A minibinder for a Penicillium RNase III domain-containing protein

The surface our binder covers is a mostly helical face of an RNase III domain-containing protein from Penicillium. Leucines and methionines run across it, with charged side chains around them. The binder has 63 residues and four helices. Every structure here is computed, and each verdict on binding is a prediction from the modeled interface, not a measurement.

Here is the target: MVRQLSLSSEEEVALAQIAGYRFKNKKLLEIAIQSRGSNFLWQGNERLSVLGQTTLTMCIELIGCATGQYKVEMDASRKELASRERLIQLGRNLGLAKFIRLGNSCPGTVAPGQMLSAVQALIAAIYLDSSMDIQQIMHVLNHMGLISGTYDQVLRYVE

And here is the starting binder: DDDDDDVDALLDALDAIFNNDDFWDAWDDADGDDGAEKRVKIFREFVRAALKEKGKEHLLEKQ

Here is the predicted structure of the unmutated complex.
Amino acid sequence: MVRQLSLSSEEEVALAQIAGYRFKNKKLLEIAIQSRGSNFLWQGNERLSVLGQTTLTMCIELIGCATGQYKVEMDASRKELASRERLIQLGRNLGLAKFIRLGNSCPGTVAPGQMLSAVQALIAAIYLDSSMDIQQIMHVLNHMGLISGTYDQVLRYVE
Amino acid sequence: DDDDDDVDALLDALDAIFNNDDFWDAWDDADGDDGAEKRVKIFREFVRAALKEKGKEHLLEKQ
Repeated sequence: MVRQLSLSSEEEVALAQIAGYRFKNKKLLEIAIQSRGSNFLWQGNERLSVLGQTTLTMCIELIGCATGQYKVEMDASRKELASRERLIQLGRNLGLAKFIRLGNSCPGTVAPGQMLSAVQALIAAIYLDSSMDIQQIMHVLNHMGLISGTYDQVLRYVE
Repeated sequence: DDDDDDVDALLDALDAIFNNDDFWDAWDDADGDDGAEKRVKIFREFVRAALKEKGKEHLLEKQ
């Protein structure tokens, strides 16, 4: 029996403020905050997390391309901005820990890997919910502090 | 239901694109002064094709 994942209205508002994005289909949000090993979903947020890591990398490369970076600079920027340690710290600073659903065998604090997975899964969930709208995801990443304001140079190519 | 099918189609499409060597070859080849414009167009092309194959191209309409 899959336990129903319910977000309270307060939780939805708080998460929307954290992301700067209001979900149209909150099922994606509910999956994104579920750690692997919980009894609510088969893999939890693992698939979304993998997609979110690549989505973030793609966005960083778009910004580098738009701002005239060469491949070496883009690689360095990607490694710095999408690093495990940075994403975990940003997730903690955003206050995501209290929303992350843990498994029965992992009560207590959110582990670093669980925080990383949730941050990356949230990125993918937003991107998918926006129907892969590059402008929307760039604004969200900037709002969350994951990228700087120079992403506006990418927006000239988005319709 | 239909909403679940739409979520699955979006997930499968993005996953298929990110695992497609042709996409990454085109992405990596899009450099130079207009590289960002080329990459946006390349990504949009692959997304549309992946969703069209699933009969879900309409999910890209912003309205």

At the outset, the binder's first helix lies along the target's Leu28, Leu48, Leu51 and Leu128, while its third covers Met58, Leu62 and Met132. We compare each variant with the best design so far, which we call the parent sequence. Mutations are always in the binder.

We begin with Phe18→Asn, in the first helix, and predicted binding is on par with that of the parent sequence. The ring rests against the target's Leu51, Thr54 and Met58, whereas the small, polar asparagine only grazes Arg47 and Val50. Elsewhere, the binder's Asp3 finds the target's Asn25 and its Ala7 precursor, Val7, reaches Lys27, which may offset the loss. The parent stays.

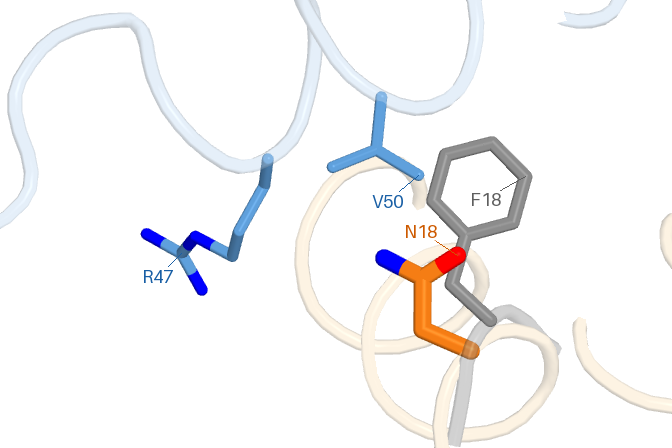
Phe18→Asn near the target's Arg47 and Val50, with the old binder laid onto the new pose, the old side chain gray, the new one orange and target residues blue. Dashes in these pictures mark polar contacts in a single prediction; a bond that most other predictions lack is treated as absent in the text.

Under Asp12→Glu, in the same helix, modeled binding to the target is preserved. Aspartate forms a salt bridge with the target's Arg47, and the longer glutamate hardly reaches that residue, despite having the same charge. The bridge seems dispensable, and the parent stays.

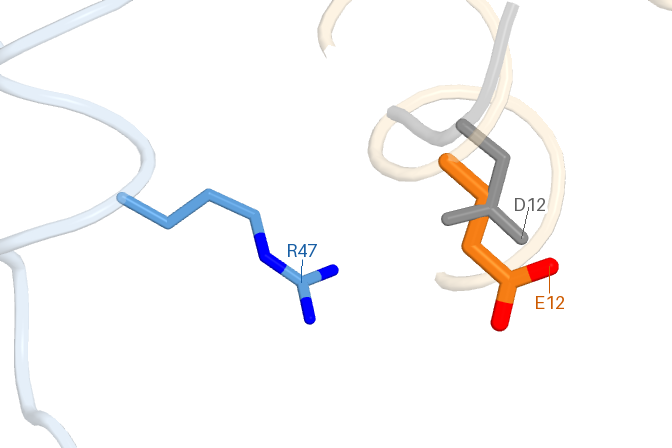
Asp12→Glu beside the target's Arg47.

After Leu14→Arg and Phe43→Thr together, the predicted interface is plausibly far less stable. In the parent, Leu14 in the first helix meets the target's Leu51, Tyr127 and Leu128, and Phe43 in the third meets Met58, Tyr127 and Met132. The variant cannot be placed on the target with any confidence. Adding a charge and removing a ring could each spoil this greasy patch, and we discard both without knowing their shares.

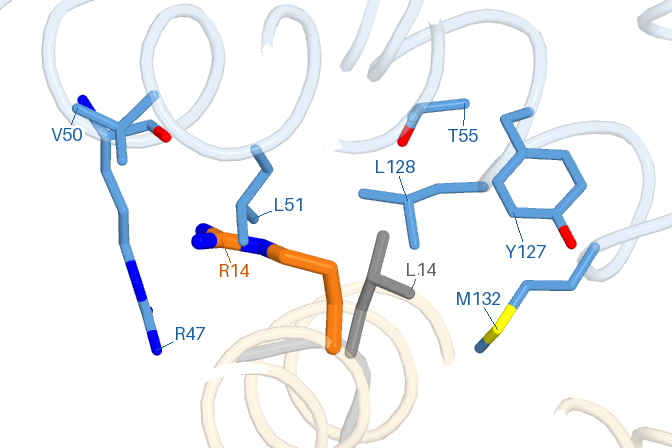
Leu14→Arg, with the variant laid onto the earlier pose, among target residues including Leu51, Tyr127 and Leu128.

The Val7→Ala substitution, in the first helix, enhances predicted affinity for the target. Both side chains touch the target's Leu28, but with alanine the binder's Asp3 gains a backbone hydrogen bond to Asn25, and its Leu11 reaches Leu51. Alanine is smaller and favors a helix more than valine does, so it may let this helix settle more comfortably. This becomes the parent sequence.

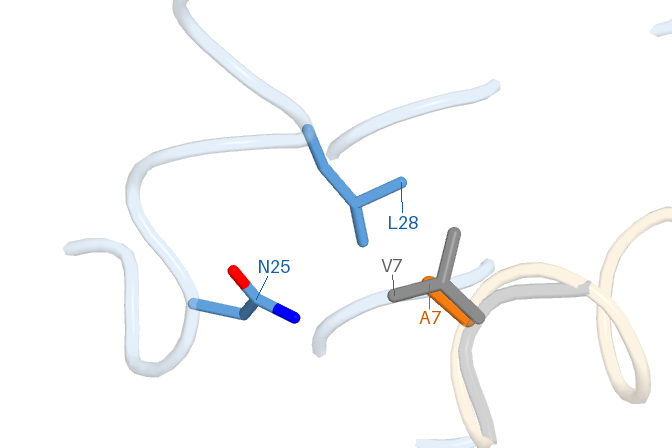
Val7→Ala beside the target's Asn25 and Leu28.

Once Ala36→His and Lys62→Met are made, the modeled interaction is severely undermined. Ala36, in the third helix, nestles against the target's Cys65, Ala66 and Tyr157, and histidine loses Ala66. The binder's position 62, in its tail, has no lasting contact before or after. Meanwhile, its Leu11, Leu14 and Trp27 lose the target's Leu51, Tyr127 and Leu62, respectively. A bulky ring might wedge the surfaces apart, but neither mutation is tested alone, and both are dropped.

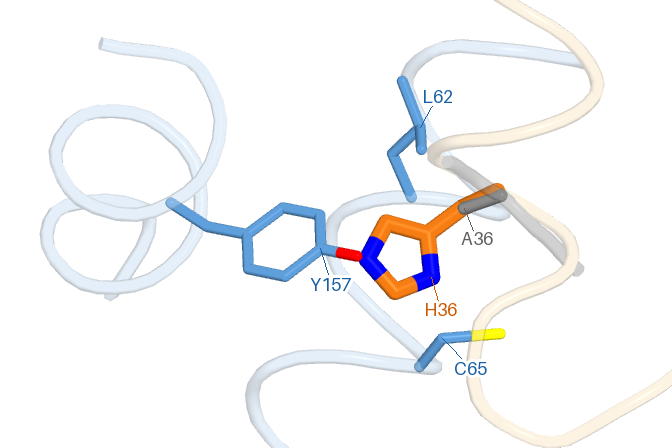
Ala36→His near the target's Leu62, Cys65 and Tyr157, with the old binder laid onto the new pose.

Predicted binding after Ala7→Gly is far worse than that of the parent sequence. Without the methyl group, the contact with the target's Leu28 disappears, and glycine merely brushes Asn25. The binder's Asp3 loses its hydrogen bond, Leu11 loses Leu48, and Leu14 loses Leu51. Position 7 seems to need a small side chain that supports the helix, which flexible glycine cannot supply. We keep alanine.

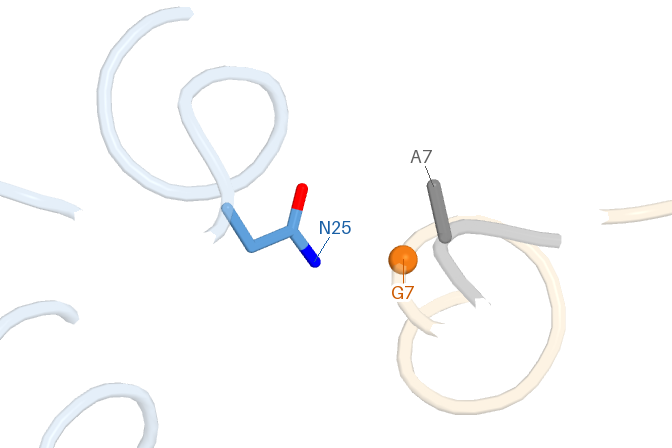
Ala7→Gly near the target's Asn25, with the old binder laid onto the new pose.

Under Arg39→Val, in the third helix, computed binding is heavily impaired. Arginine stretches across the target's Leu62 and Cys65, while valine reaches only Leu62, and the binder's Leu11 also lets go of Leu51. The lost length, the lost charge or valine's poorer fit to a helix could be responsible. Arginine stays.

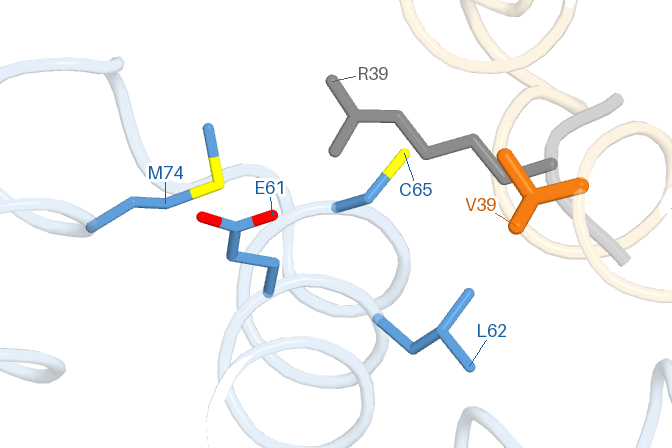
Arg39→Val near the target's Glu61, Leu62, Cys65 and Met74.

One turn along, the predicted interface after Phe43→Leu is plausibly more stable. Leucine retains the target's Met58 and Met132, trades Tyr127 for Leu51, and the binder shifts its pose. In the first helix, Leu10 gains the target's Leu28, Leu11 exchanges Leu51 and Leu128 for Ile31, Leu14 leaves Tyr127, and Asp15 leans against Arg47. A smaller hydrophobic side chain apparently permits a better overall fit. We carry Leu43 forward.

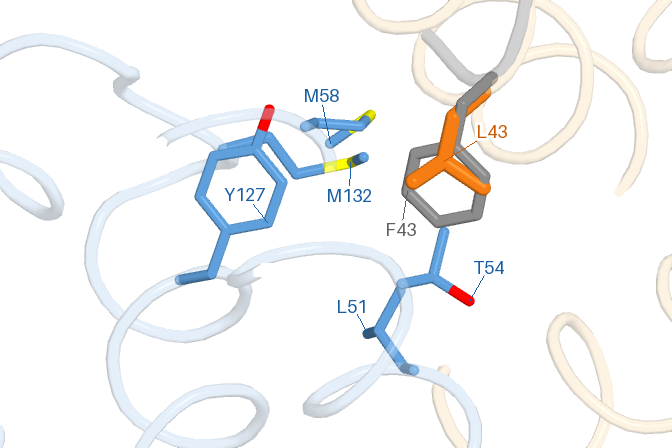
Phe43→Leu among the target's Leu51, Thr54, Met58, Tyr127 and Met132, with the old binder laid onto the new pose.

The Glu37→Asp substitution, also in the third helix, is neutral with respect to predicted affinity. Glutamate lies against the target's Tyr157, and the shorter aspartate gives that up for a glancing touch on Leu62. The tyrosine contact probably contributes little. The parent is unchanged.

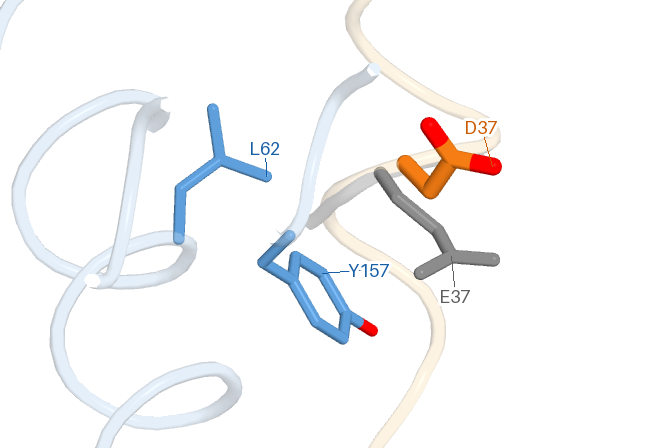
Glu37→Asp near the target's Leu62 and Tyr157.

Once Asp12→Glu and Glu61→Gly are made, the predicted interaction is undermined. Position 12 again loses its bridge to the target's Arg47. The binder's Glu61, in the tail, makes a backbone hydrogen bond to the target's Ser131, which glycine scarcely touches. The binder's Asp4 also loses its packing and salt bridge with Lys27. Glycine may loosen the tail, though this pair alone cannot establish that. We keep neither.

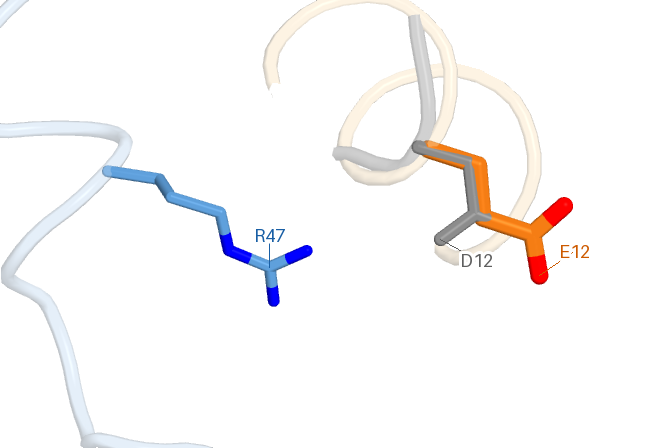
Asp12→Glu, from the double variant, near the target's Arg47.

Modeled binding after Leu14→Glu and Val40→Ser is far worse than that of the parent sequence. Leu14 sits against the target's Leu51, and Val40, in the third helix, against Met58 and Leu62. With both replaced, no reliable bound arrangement emerges. Charged and polar groups are costly to bury against such residues, which is a likely explanation, but we cannot divide the blame. Both are discarded.

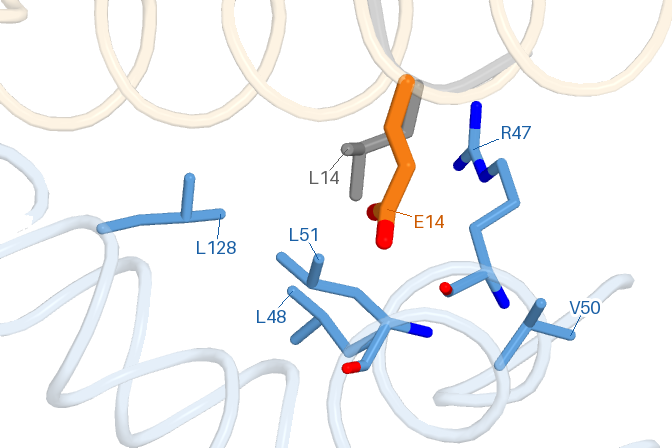
Leu14→Glu, with the variant laid onto the earlier pose, among target residues including Leu48, Leu51 and Leu128.

Under Asp34→Leu, in the loop before the third helix, predicted binding is preserved. Aspartate has no stable partner on the target, and leucine only skims Tyr157, while the binder's Arg44 picks up Met132. This position is probably too peripheral for a greasy side chain to help. The parent stays.

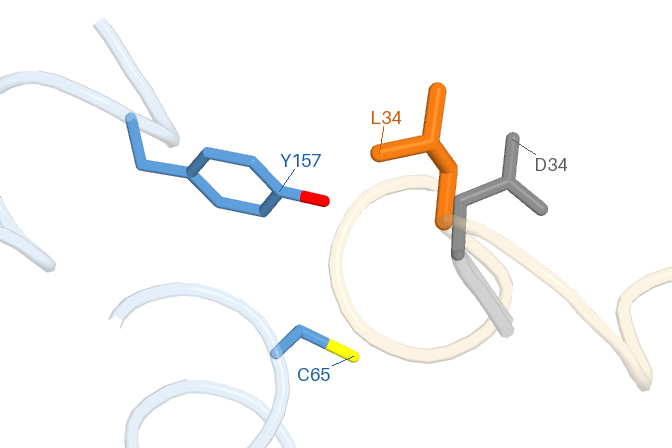
Asp34→Leu near the target's Cys65 and Tyr157.

After Asp12→Glu alone, now in the parent carrying Ala7 and Leu43, the modeled interface is plausibly as stable as before. The bridge to the target's Arg47 goes, and glutamate finds no lasting replacement. This suggests that the earlier double variant suffers from Glu61→Gly, either by itself or in combination. We retain aspartate.

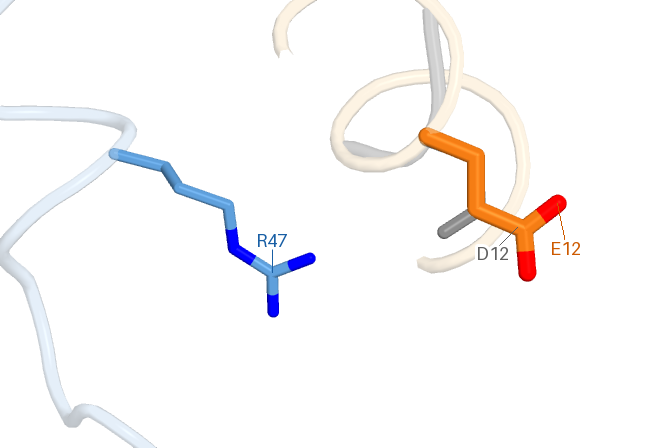
Asp12→Glu, as a single mutation, near the target's Arg47.

The Leu10→Lys substitution, in the first helix, sharply reduces predicted affinity. Leucine fits against the target's Leu28 and Leu128, whereas lysine offers a hydrogen bond to the backbone of Leu128. The binder's Arg44 gains Met132, but its Leu43 loses Met58 and its Leu60 loses Ser131. A polar bond seems a poor exchange for hydrophobic packing here, so leucine stays.

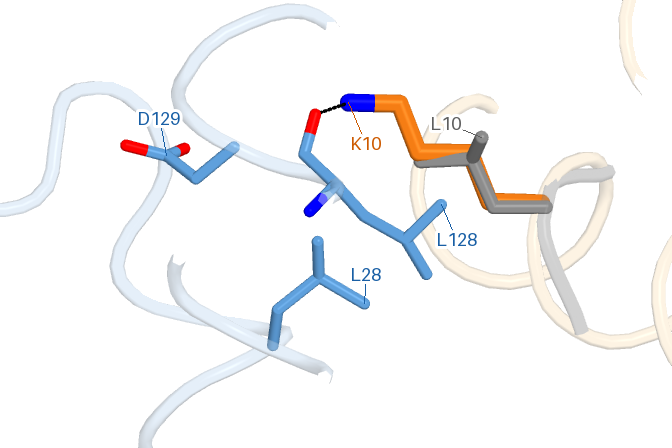
Leu10→Lys near the target's Leu28, Leu128 and Asp129.

Once Phe18→Arg and Leu43→Asp are made, the computed interaction is badly undermined. Phe18 covers the target's Val50 and Leu51, but arginine makes only faint contact with Leu51 and Thr54. Asp43 keeps Met132 and hydrogen bonds to Tyr127, while giving up Leu51 and Met58. The binder's Leu14 gains Leu128, but Leu10, Leu11 and Asp15 lose their packing with Leu28, Ile31 and Arg47. Charges on this nonpolar surface are the likely trouble, though neither is isolated. We drop both.

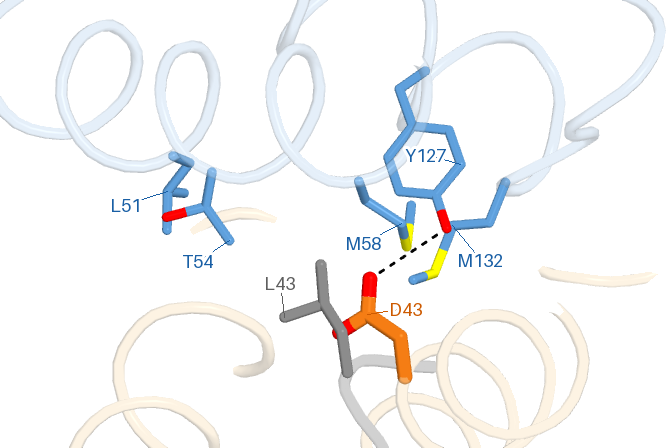
Leu43→Asp among the target's Leu51, Thr54, Met58, Tyr127 and Met132.

Predicted binding after Asp4→Glu and Arg39→Lys is better than that of the parent sequence. In this pose Arg39 lies along the target's Met58, and lysine keeps that contact while adding a salt bridge to the target's Glu61. Near the start of the first helix, Glu4 gives up aspartate's packing and salt bridge with Lys27, leaving a light touch. The binder's Asp15 also loses its bridge to Arg47, and Leu60 leaves Ser131. The new bridge is an attractive explanation, but the gain belongs to the pair, and both go forward.

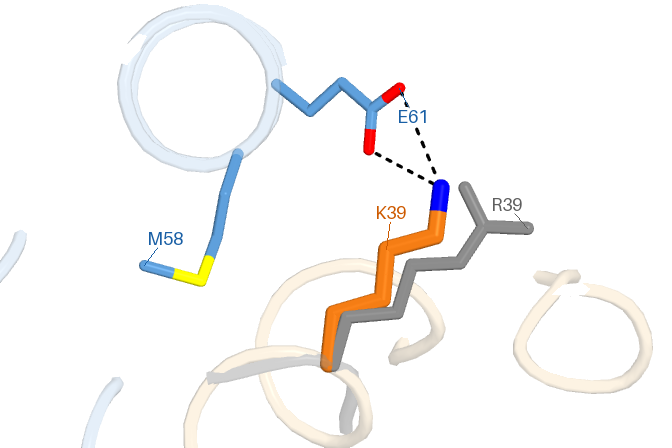
Arg39→Lys beside the target's Met58 and Glu61.

Under the reversion Leu43→Phe, modeled binding is greatly impaired. The ring keeps the target's Leu51, Met58 and Met132 and adds Tyr127, and the binder's Asp15 regains its bridge to Arg47. However, its Leu14 loses Leu48 and its Val40 loses Ile134. These contacts alone hardly explain so large a drop, though the ring may keep neighboring residues from seating well. Leucine stays.

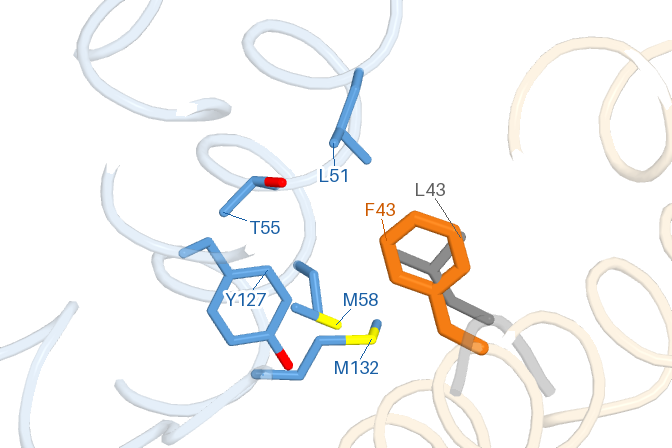
Leu43→Phe among the target's Leu51, Thr55, Met58, Tyr127 and Met132.

The best design overall therefore carries Asp4→Glu, Val7→Ala, Arg39→Lys and Phe43→Leu. It has a confidently modeled interface and is predicted to bind far better than the starting binder.

Here is its sequence: DDDEDDADALLDALDAIFNNDDFWDAWDDADGDDGAEKKVKILREFVRAALKEKGKEHLLEKQ

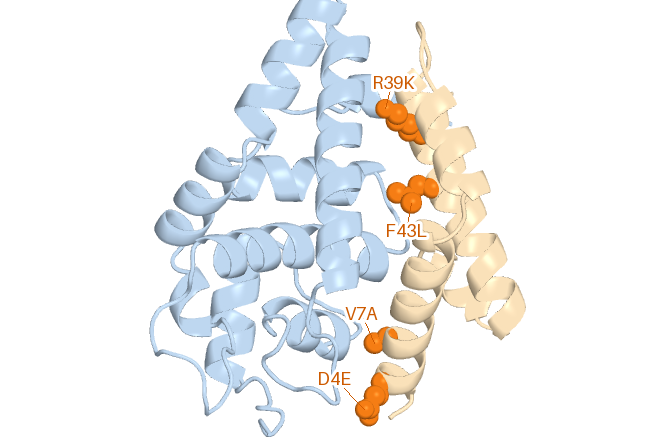
The whole final complex, with the target pale blue, the binder pale orange and side chains that differ from the start as orange spheres.

So what does this target want? The predictions favor a hydrophobic face with carefully sized side chains. On the binder's first helix, that means alanine at 7 against the target's Leu28, and leucine at 10 between Leu28 and Leu128. On the third, it means leucine at 43, against Leu51, Met58 and Met132. Leu11, Leu14 and Val40 complete this face, although none is tested alone. At 39, the predictions favor a long, positive side chain, with lysine able to lie along Met58 and reach the target's Glu61.

The predictions tolerate the single changes tried at binder positions 12, 18, 34 and 37, and some salt bridges with the target's Arg47 and Lys27 appear expendable. They argue against glycine at 7, lysine at 10, valine at 39 and phenylalanine at 43. On evidence from paired mutations only, they also discourage charged or polar residues at 14, 40 and 43, bulk at 36, and glycine at the binder's position 61.